# Antibody recognition of a fish chemokine, CCL33

This site asks a binder to cover exposed aromatic and aliphatic side chains while also satisfying the charged and polar groups between them. Burying a nonpolar patch is generally favorable, but taking water from a neighboring charge is costly unless a partner replaces it. The target is chemokine (C-C motif) ligand 33, duplicate 3 precursor, from Cypriniformes, and the binder is an antibody Fv.

Target sequence: MRASSVFLLLGLTVLMAWTSEAQPAIPEPCCFNFIDFPIPANKVVSAVRTVSRCAVKGIVVTTPRTQFCVKPDEDWIKPIMEKQQ

Starting heavy-chain and light-chain sequences: VH: EVQLVQSGAEVKKPGESLKISCKGSGYTFEYYGIGWVRQMPGKGLEWMGIIRIEFSFIRYSPSFQGQVTISADKSITTAYLQWSSLKASDTAMYYCARHDIPEGLDYWGQGTLVTVSS VL: DIVMTQTPLSSPVTLGQPASISCRSSQSLLDIGGKNRLSWLQQRPGQPPRLLIYDASNRFSGVPDRFSGSGAGTDFTLKISRVEAEDVGVYYCMQLEKSPKTFGGGTKVEIK

Modelled complex:
């Protein structure tokens, strides 16, 4: 009984590791132009940093109307980034 | 009804200071930006910069950085455009406009004509 | 800065006939969300500008449906299907994609 339980746990651990697969890379947009106005927090659907392969750091802010590129050093975006989980 | 009412025309000499105003009404003032646009005599429109009080946010167009000061007073729902020392080349019509997303500059003030001459 | 070029500089039009105004940008105005960040403004004689069209093709509240905007990327058009006397004035395009915001040089619409 105890030996069978140990083998089952080891078997589950191996199966979980075996089923762990790399996700295909999803193309991520890069920012080239940045807005010069703040976005109200209640209009933000999501805010996601651009990937490191982008030439310039940015934050892509999604609203119901469109997406905007925001400079990461803007004070107004920092609280919004902290709440995005 | 959204309204932006600007202060009256000004006639000034070079070197004098000036502060012109834009009073907003009919909406919650701090939830929108106020942008400033210059129109020199017989010329087109030029973007000067924006203020949004809710975020303590001010940004100038590079051509106007250090040339003017943009400010606002929430308690009287008023934005300001200010020069410490006017030049003859500051002669123009100055508009304020409310900035909203996505429409941009949706409602405009009537304009303030500033004339700077010796 | 993005340069905005309008043509024609002047558009004399017979009442009731269409007018077409072109605006070209030095760079694409397509934002990351797929919207073309271009506005059209009307400035009647002696009046401040007013918003007609935003995001290239959306009429602002209260704008008559004889005004329509089209285009994408770097090429944009404002059309007035039937010009009325009240449509006399200067029309500006404005880009909102890249800071600083910039305007076209304007197109004067007048009755001939």
């Amino acid at each position: 009984m105890r030996a069978s339980s140990v083998f089952l746990l080891l078997g589950l651990t191996v199966l979980m590791a075996w089923t762990s697969e790399a996700q295909p890379a999803i193309p991520e947009p890069c920012c080239f132009n940045f807005i010069d106005f703040p976005i109200p927090a209640n209009k933000v659907v999501s805010a996601v940093r651009t990937v490191s392969r982008c030439a310039v750091k940015g934050i892509v802010v999604t609203t119901p109307r469109t997406q905007f590129c925001v400079k990461p050093d803007e004070d107004w975006i920092k609280p919004i980034m902290e709440k995005q989980q | 009804e959204v309204q932006l009412v600007q202060s009256g025309a000004e006639v000034k000499k070079p070197g004098e200071s000036l502060k012109i105003s834009c009073k907003g009404s009919g909406y919650t003032f701090e939830y929108y930006g106020i942008g400033w646009v210059r129109q020199m005599p017989g010329k087109g429109l030029e973007w000067m910069g924006i203020i949004r009080i809710e975020f303590s946010f001010i940004r100038y167009s590079p051509s106007f950085q250090g040339q003017v000061t943009i400010s606002a007073d929430k308690s009287i729902t008023t934005a300001y455009l200010q020069w410490s020392s006017l030049k003859a080349s500051d002669t123009a019509m100055y508009y304020c406009a409310r900035h909203d997303i996505p429409e941009g500059l949706d409602y405009w003030g009537q304009g303030t004509l500033v004339t700077v001459s010796s | 800065d993005i340069v905005m070029t309008q043509t024609p500089l002047s558009s004399p039009v017979t009442l009731g006939q269409p007018a077409s105004i072109s605006c070209r940008s030095s760079q694409s105005l397509l934002d990351i969300g797929g919207k073309n960040r271009l506005s059209w403004l009307q400035q009647r004689p002696g009046q401040p500008p007013r918003l007609l069209i935003y995001d290239a093709s959306n009429r602002f509240s209260g704008v008559p449906d004889r005004f329509s905007g089209s285009g994408a990327g770097t090429d944009f058009t404002l059309k007035i299907s039937r010009v009325e006397a009240e449509d006399v004035g200067v029309y500006y395009c404005m880009q909102l994609e890249k800071s600083p915001k910039t305007f076209g040089g304007g197109t004067k619409v007048e009755i001939k």

All structures and binding changes here are computed predictions, and none is confirmed by measurement. Each design adds script-chosen replacements to the baseline, meaning the best design so far, and is compared with it. Numbering runs sequentially along each chain and follows no antibody convention.

## CDR-H2 and CDR-L3

The first design pairs heavy-chain Ile50→Thr and Phe55→Val. Ile50 only grazes target Asp36 and Phe37, whereas Phe55 lies against target Pro38, Ile39, Pro40 and Trp76. The pair is predicted to weaken binding. The complex cannot be modelled reliably, so the new contacts are unknown and neither replacement can be singled out.

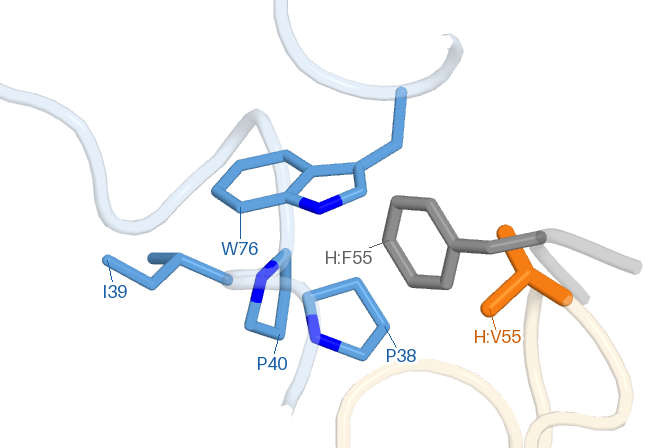
Heavy-chain Phe55→Val beside target Pro38, Ile39, Pro40 and Trp76, with the old side chain gray, the new one orange and target residues blue. These views use one predicted model apiece and draw its polar contacts as dashes; the text follows the consensus of the predictions, so the two can differ.

Light-chain Lys98→Asn changes a residue that rests against target Asn33. This variant is expected to bind about as well as the baseline, which stays in place. Its position on the target is uncertain, but the outcome suggests that the lysine's length and charge matter little.

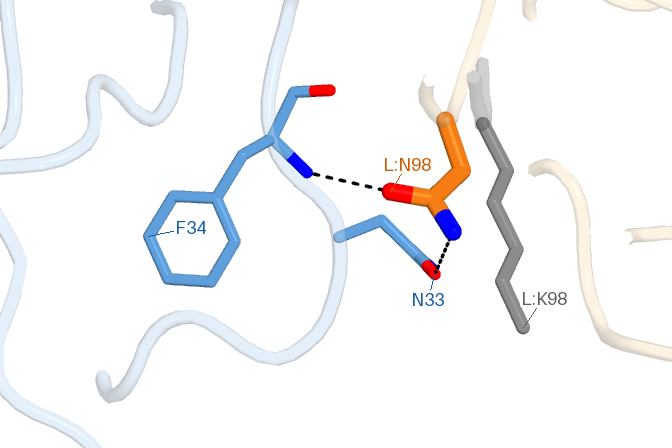
Light-chain Lys98→Asn near target Asn33 and Phe34.

## Around target Asn42, Arg65 and the Asp36–Pro40 loop

Heavy-chain Tyr31→His and Pro102→Gly come together. Tyr31, in CDR-H1, has no stable target contact, and Pro102, in CDR-H3, leans on target Arg65. Following these replacements, the complex shows improved predicted binding, and both enter the baseline.

His31 touches and hydrogen-bonds to target Asn42, while Gly102 hardly reaches Arg65. Heavy-chain Arg59 also switches its salt bridge from target Glu74 to Asp36. The imidazole may supply a well-placed polar partner, or glycine may let CDR-H3 relax, but their shares cannot be separated.

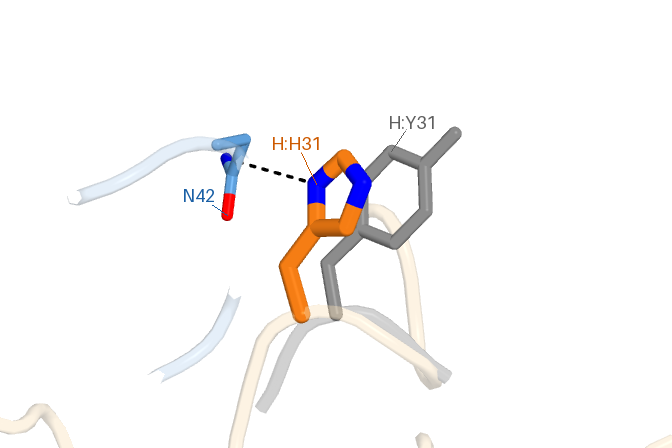
Heavy-chain Tyr31→His beside target Asn42, with the old binder laid onto the new pose.

The next design combines heavy-chain Arg59→Tyr with light-chain Tyr54→Asp. Arg59 engages both the charge and the backbone of target Asp36, and Tyr54, a framework residue, touches and hydrogen-bonds to target Arg65. Once both are in the sequence, predicted affinity is about the same, and neither is kept. Tyr59 has no lasting contact, while Asp54 forms a salt bridge with Arg65. One ion pair may be compensating for the loss of another.

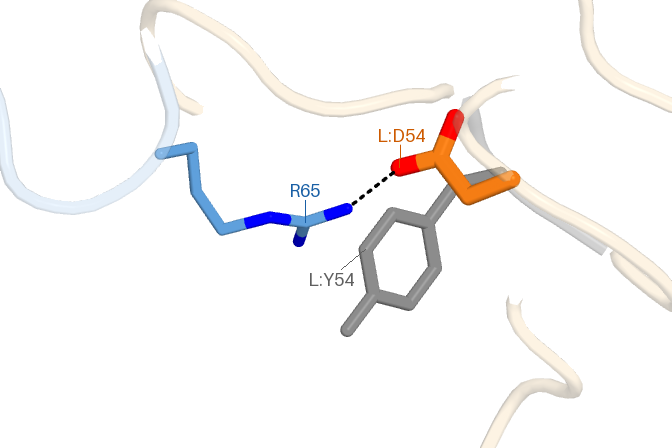
Light-chain Tyr54→Asp beside target Arg65.

Heavy-chain Phe55→Leu replaces the ring that covers target Pro38, Ile39, Pro40 and Trp76. The variant is predicted to preserve affinity, and the baseline stands. Leucine retains only the Pro38 contact, while light-chain Ile32 picks up target Pro29 and Val60. The ring's full reach therefore seems dispensable, at least with a sizeable hydrophobic residue in its place.

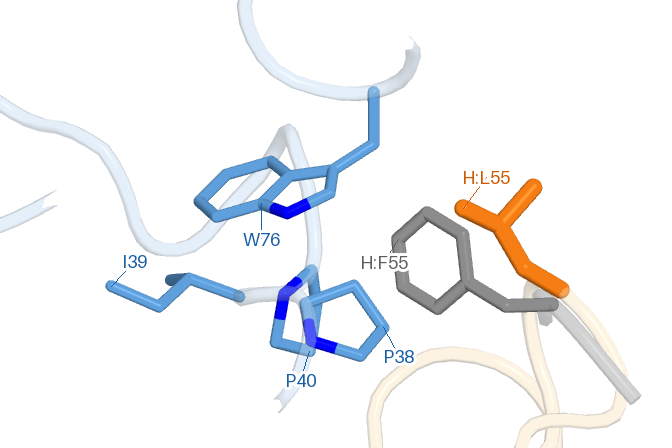
Heavy-chain Phe55→Leu with target Pro38, Ile39, Pro40 and Trp76.

Heavy-chain Glu103→Asp shortens a CDR-H3 side chain that forms a salt bridge with target Arg65. This replacement strengthens modelled binding and joins the baseline. Asp103 keeps the salt bridge and also lies against the arginine. With one methylene fewer, it probably holds the same charge in a snugger, less mobile arrangement.

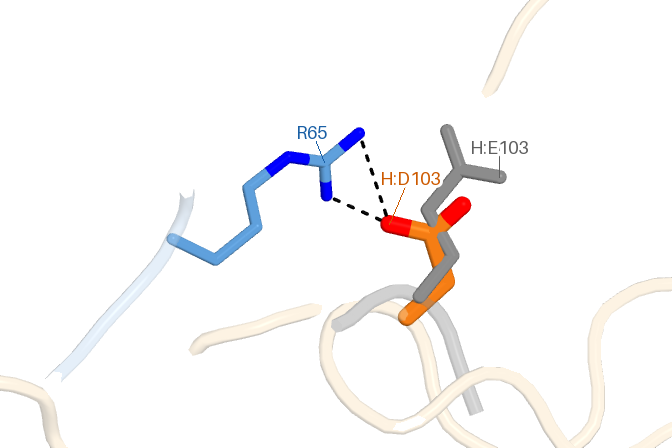
Heavy-chain Glu103→Asp beside target Arg65.

Heavy-chain His31→Pro and Arg52→Lys alter, respectively, the hydrogen-bond partner of target Asn42 and a residue touching target Phe37. This variant is predicted to bind far worse and is dropped. Pro31 only brushes target Pro40 and Lys43, and Lys52 meets target Pro38. The salt bridge from heavy-chain Asp100 to Lys43 also disappears. Proline's side chain cannot hydrogen-bond to Asn42 and its ring constrains the backbone, which may explain part of the loss, though the lysine could contribute too.

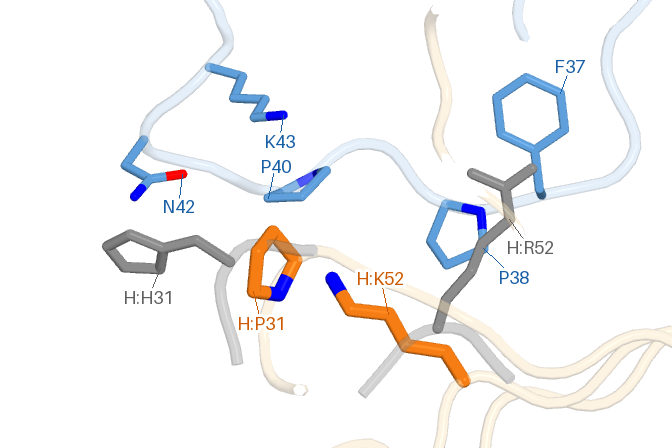
Heavy-chain His31→Pro and Arg52→Lys with target Phe37, Pro38, Pro40, Asn42 and Lys43.

Heavy-chain Gly102→Leu adds a side chain where glycine scarcely meets target Arg65. Following this replacement, computed binding is impaired, so glycine stays. Leucine does settle against Arg65, but heavy-chain His31 loses its hold on target Asn42. The added bulk may shift the antibody, gaining a local contact at the expense of others.

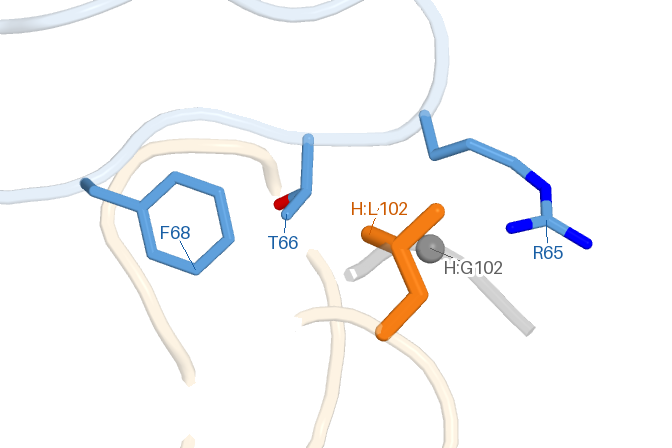
Heavy-chain Gly102→Leu near target Arg65, Thr66 and Phe68.

Heavy-chain Arg59→Tyr returns, now with light-chain Arg37→His. Arg59 forms a salt bridge with target Asp36, and Arg37 skims target Thr66. With both replacements present, expected affinity is far lower, and the design is set aside. Tyr59 makes only glancing contact with Asp36, His37 remains marginal at Thr66, and heavy-chain Ile101 loses target Lys43. Unlike the earlier Tyr59 design, this one gains no ion pair in exchange. That may matter, but so may an effect of His37 that the contacts do not reveal.

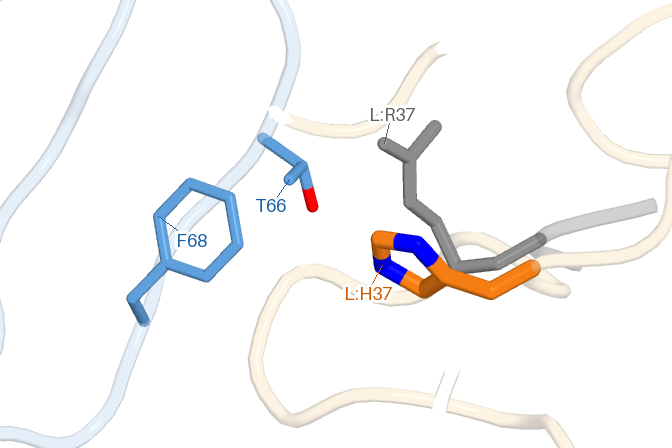
Light-chain Arg37→His near target Thr66 and Phe68.

## The nonpolar surfaces facing CDR-H3 and CDR-L1

Heavy-chain Phe29→Ser accompanies heavy-chain Ile101→Gly. Phe29 makes no consistent contact with the target, while Ile101 nestles among target Phe37, Ile39, Lys43 and Phe68. The prediction classes this variant as affinity-lowering, and it is not kept. Ser29 remains unengaged, Gly101 only just reaches the two phenylalanines, and the hydrogen bond to target Asn42 is lost. Uncovering the hydrophobic patch is a likely cause, although removing Phe29 could also unsettle CDR-H1.

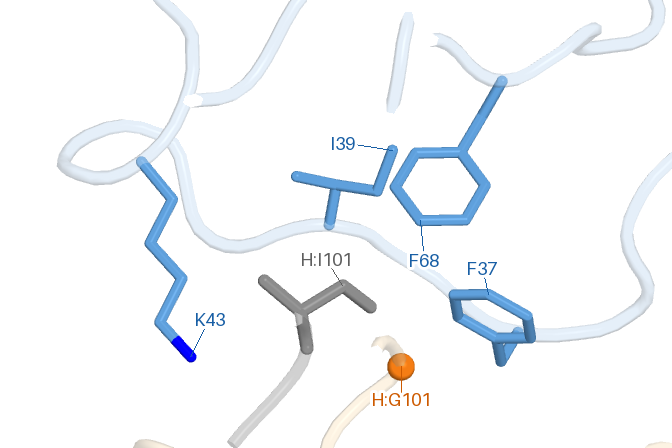
Heavy-chain Ile101→Gly among target Phe37, Ile39, Lys43 and Phe68.

Light-chain Ile32→Phe changes a CDR-L1 residue lying along the target strand at Gln67, Phe68 and Cys69. The replacement is predicted to strengthen binding and is carried forward. The ring keeps Gln67 and Cys69, gives up Phe68 and reaches target Pro29, Cys31 and Val60. Light-chain Tyr54 also regains its hydrogen bond to target Arg65. A broad, flat side chain seems well suited to spanning the strands and the adjacent loop.

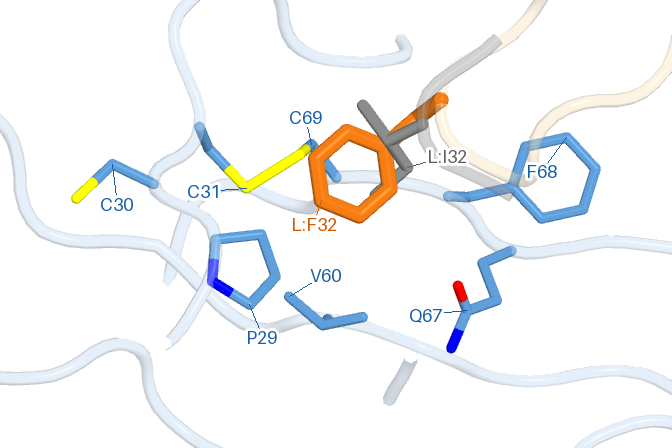
Light-chain Ile32→Phe with target Pro29, Cys31, Val60, Gln67, Phe68 and Cys69.

Light-chain Phe32→Val puts a small branched residue in place of that ring, which touches target Pro29, Cys31, Val60, Gln67 and Cys69. This variant is expected to bind worse, so phenylalanine remains. Valine contacts target Pro29, Gln67, Phe68 and Cys69 but misses Cys31 and Val60. The position apparently needs reach as well as hydrophobicity.

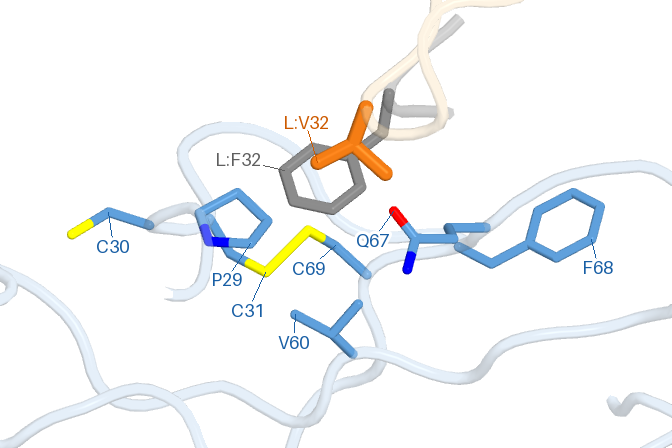
Light-chain Phe32→Val with target Pro29, Cys31, Val60, Gln67, Phe68 and Cys69.

## The CDR3 loops

Heavy-chain Gly102→Leu is now paired with light-chain Lys101→Leu. The glycine lies at the fringe of target Arg65, and the lysine has no persistent target contact in this baseline. Following the two replacements, the complex shows poorer predicted binding, and neither is retained. Heavy-chain Leu102 meets target Lys43, Arg65 and Phe68, and its backbone hydrogen-bonds to Arg65, while light-chain Leu101 finds no partner. Meanwhile, heavy-chain Tyr32 loses Lys43 and light-chain Tyr54 loses its hydrogen bond to Arg65, so the new contacts may displace more useful ones.

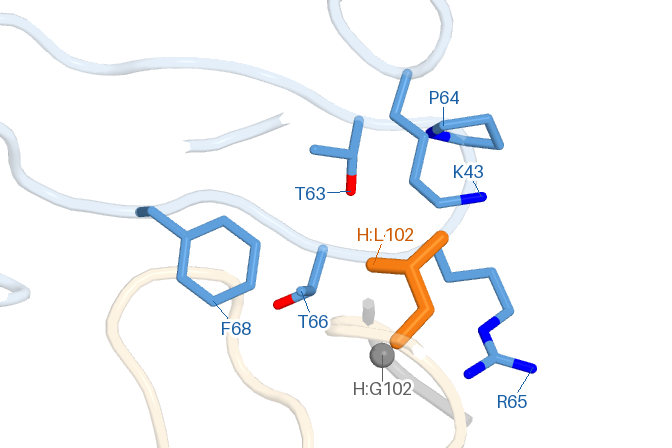
Heavy-chain Gly102→Leu with target Lys43, Thr63, Pro64, Arg65, Thr66 and Phe68.

Heavy-chain Gly102→Leu is then made alone on the same baseline, again replacing a faint contact with target Arg65. Once it is in the sequence, computed affinity is lower, and the baseline holds. Leucine touches target Lys43, Pro64 and Arg65, with a backbone hydrogen bond to Arg65, and heavy-chain Tyr32 again loses Lys43. Leucine is thus unfavorable without the light-chain replacement. The lost contacts vary among the Leu102 designs, but all are consistent with bulk here disturbing the surrounding fit.

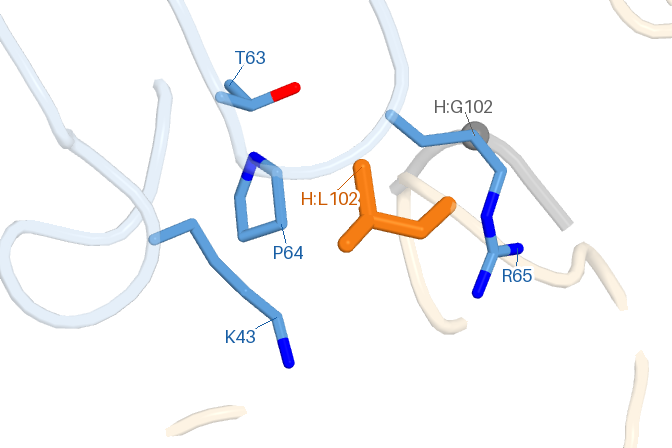
Heavy-chain Gly102→Leu with target Lys43, Thr63, Pro64 and Arg65.

Light-chain Glu97→Gln removes the charge from a CDR-L3 residue with no regular target partner in the baseline. The variant is modelled as affinity-preserving and is not adopted. Glutamine finds no partner either, which suggests that this charge contributes little.

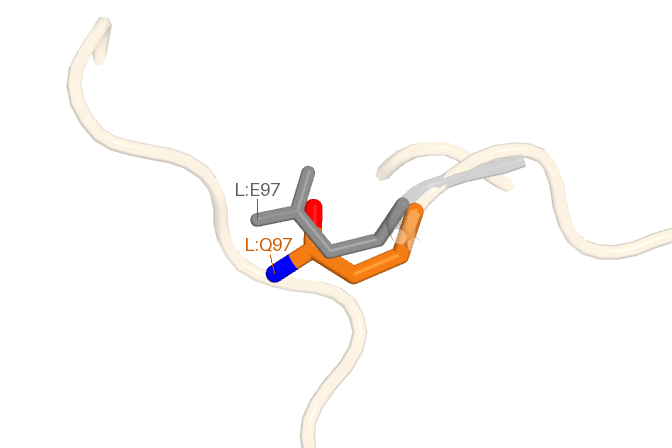
Light-chain Glu97→Gln, with no target residue close enough to be drawn.

## CDR-H2 and the CDR1 loops

Heavy-chain Arg52→His and Phe55→Tyr both lie in CDR-H2. Arg52 rests on target Phe37 and Pro38, and Phe55 on target Pro38, Ile39, Pro40 and Trp76. Together they leave predicted binding about as it is, and the baseline is unchanged. His52 keeps the arginine's contacts, Tyr55 keeps Pro38 and Trp76, and heavy-chain Glu54 gains a hydrogen bond to the backbone of target Ala41. This loop seems able to cover the surface in more than one way.

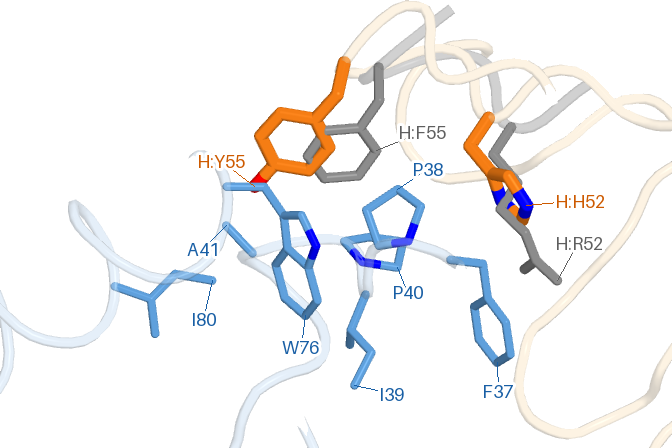
Heavy-chain Arg52→His and Phe55→Tyr with target Phe37 through Ala41, Trp76 and Ile80.

Heavy-chain Tyr32→Ala is combined with light-chain Phe32→Ile. The tyrosine lies against target Lys43, and the phenylalanine spans target Pro29, Cys31, Val60, Gln67 and Cys69. This variant is predicted to bind far worse and is discarded. Alanine makes no stable contact, and isoleucine, like valine, misses Cys31 and Val60. Undoing the earlier phenylalanine gain probably explains part of the drop, and uncovering Lys43 may add to it.

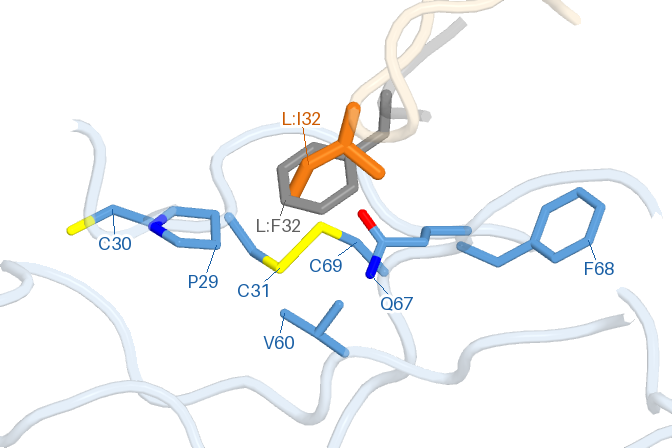
Light-chain Phe32→Ile with target Pro29, Cys31, Val60, Gln67, Phe68 and Cys69.

## The whole interface

The best design carries heavy-chain Tyr31→His, Pro102→Gly and Glu103→Asp, with light-chain Ile32→Phe. It is predicted to bind far better than the starting antibody, and confidence in its modelled interface is moderate.

Final sequences: VH: EVQLVQSGAEVKKPGESLKISCKGSGYTFEHYGIGWVRQMPGKGLEWMGIIRIEFSFIRYSPSFQGQVTISADKSITTAYLQWSSLKASDTAMYYCARHDIGDGLDYWGQGTLVTVSS VL: DIVMTQTPLSSPVTLGQPASISCRSSQSLLDFGGKNRLSWLQQRPGQPPRLLIYDASNRFSGVPDRFSGSGAGTDFTLKISRVEAEDVGVYYCMQLEKSPKTFGGGTKVEIK

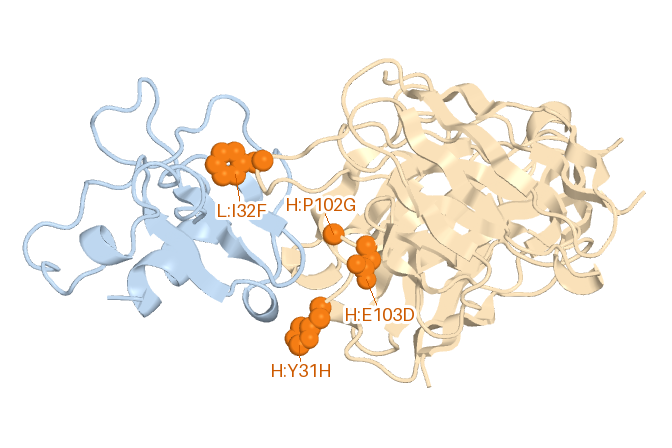
The final complex, with the target pale blue, the binder pale orange and side chains that differ from the start as orange spheres.

The predictions favor hydrophobic anchors on both chains: an aromatic ring at light-chain position 32 that reaches target Cys31 and Val60, and probably a branched aliphatic residue at heavy-chain position 101 against target Phe37, Ile39 and Phe68. Beside them, they favor the short acid Asp at heavy-chain position 103, facing target Arg65. The preferred design also has heavy-chain His31 at target Asn42, heavy-chain Tyr32 and Asp100 at target Lys43, and heavy-chain Arg59 at target Asp36, though none of these is tested alone.

Heavy-chain position 55 appears to accept leucine as well as an aromatic ring, and light-chain positions 97 and 98 tolerate neutral amides. The predictions argue against smaller aliphatic residues at light-chain position 32 and, less directly, against proline at heavy-chain position 31 or stripping the side chains from heavy-chain positions 32 and 101. At heavy-chain position 102 they favor glycine over leucine, even though leucine touches more of the target.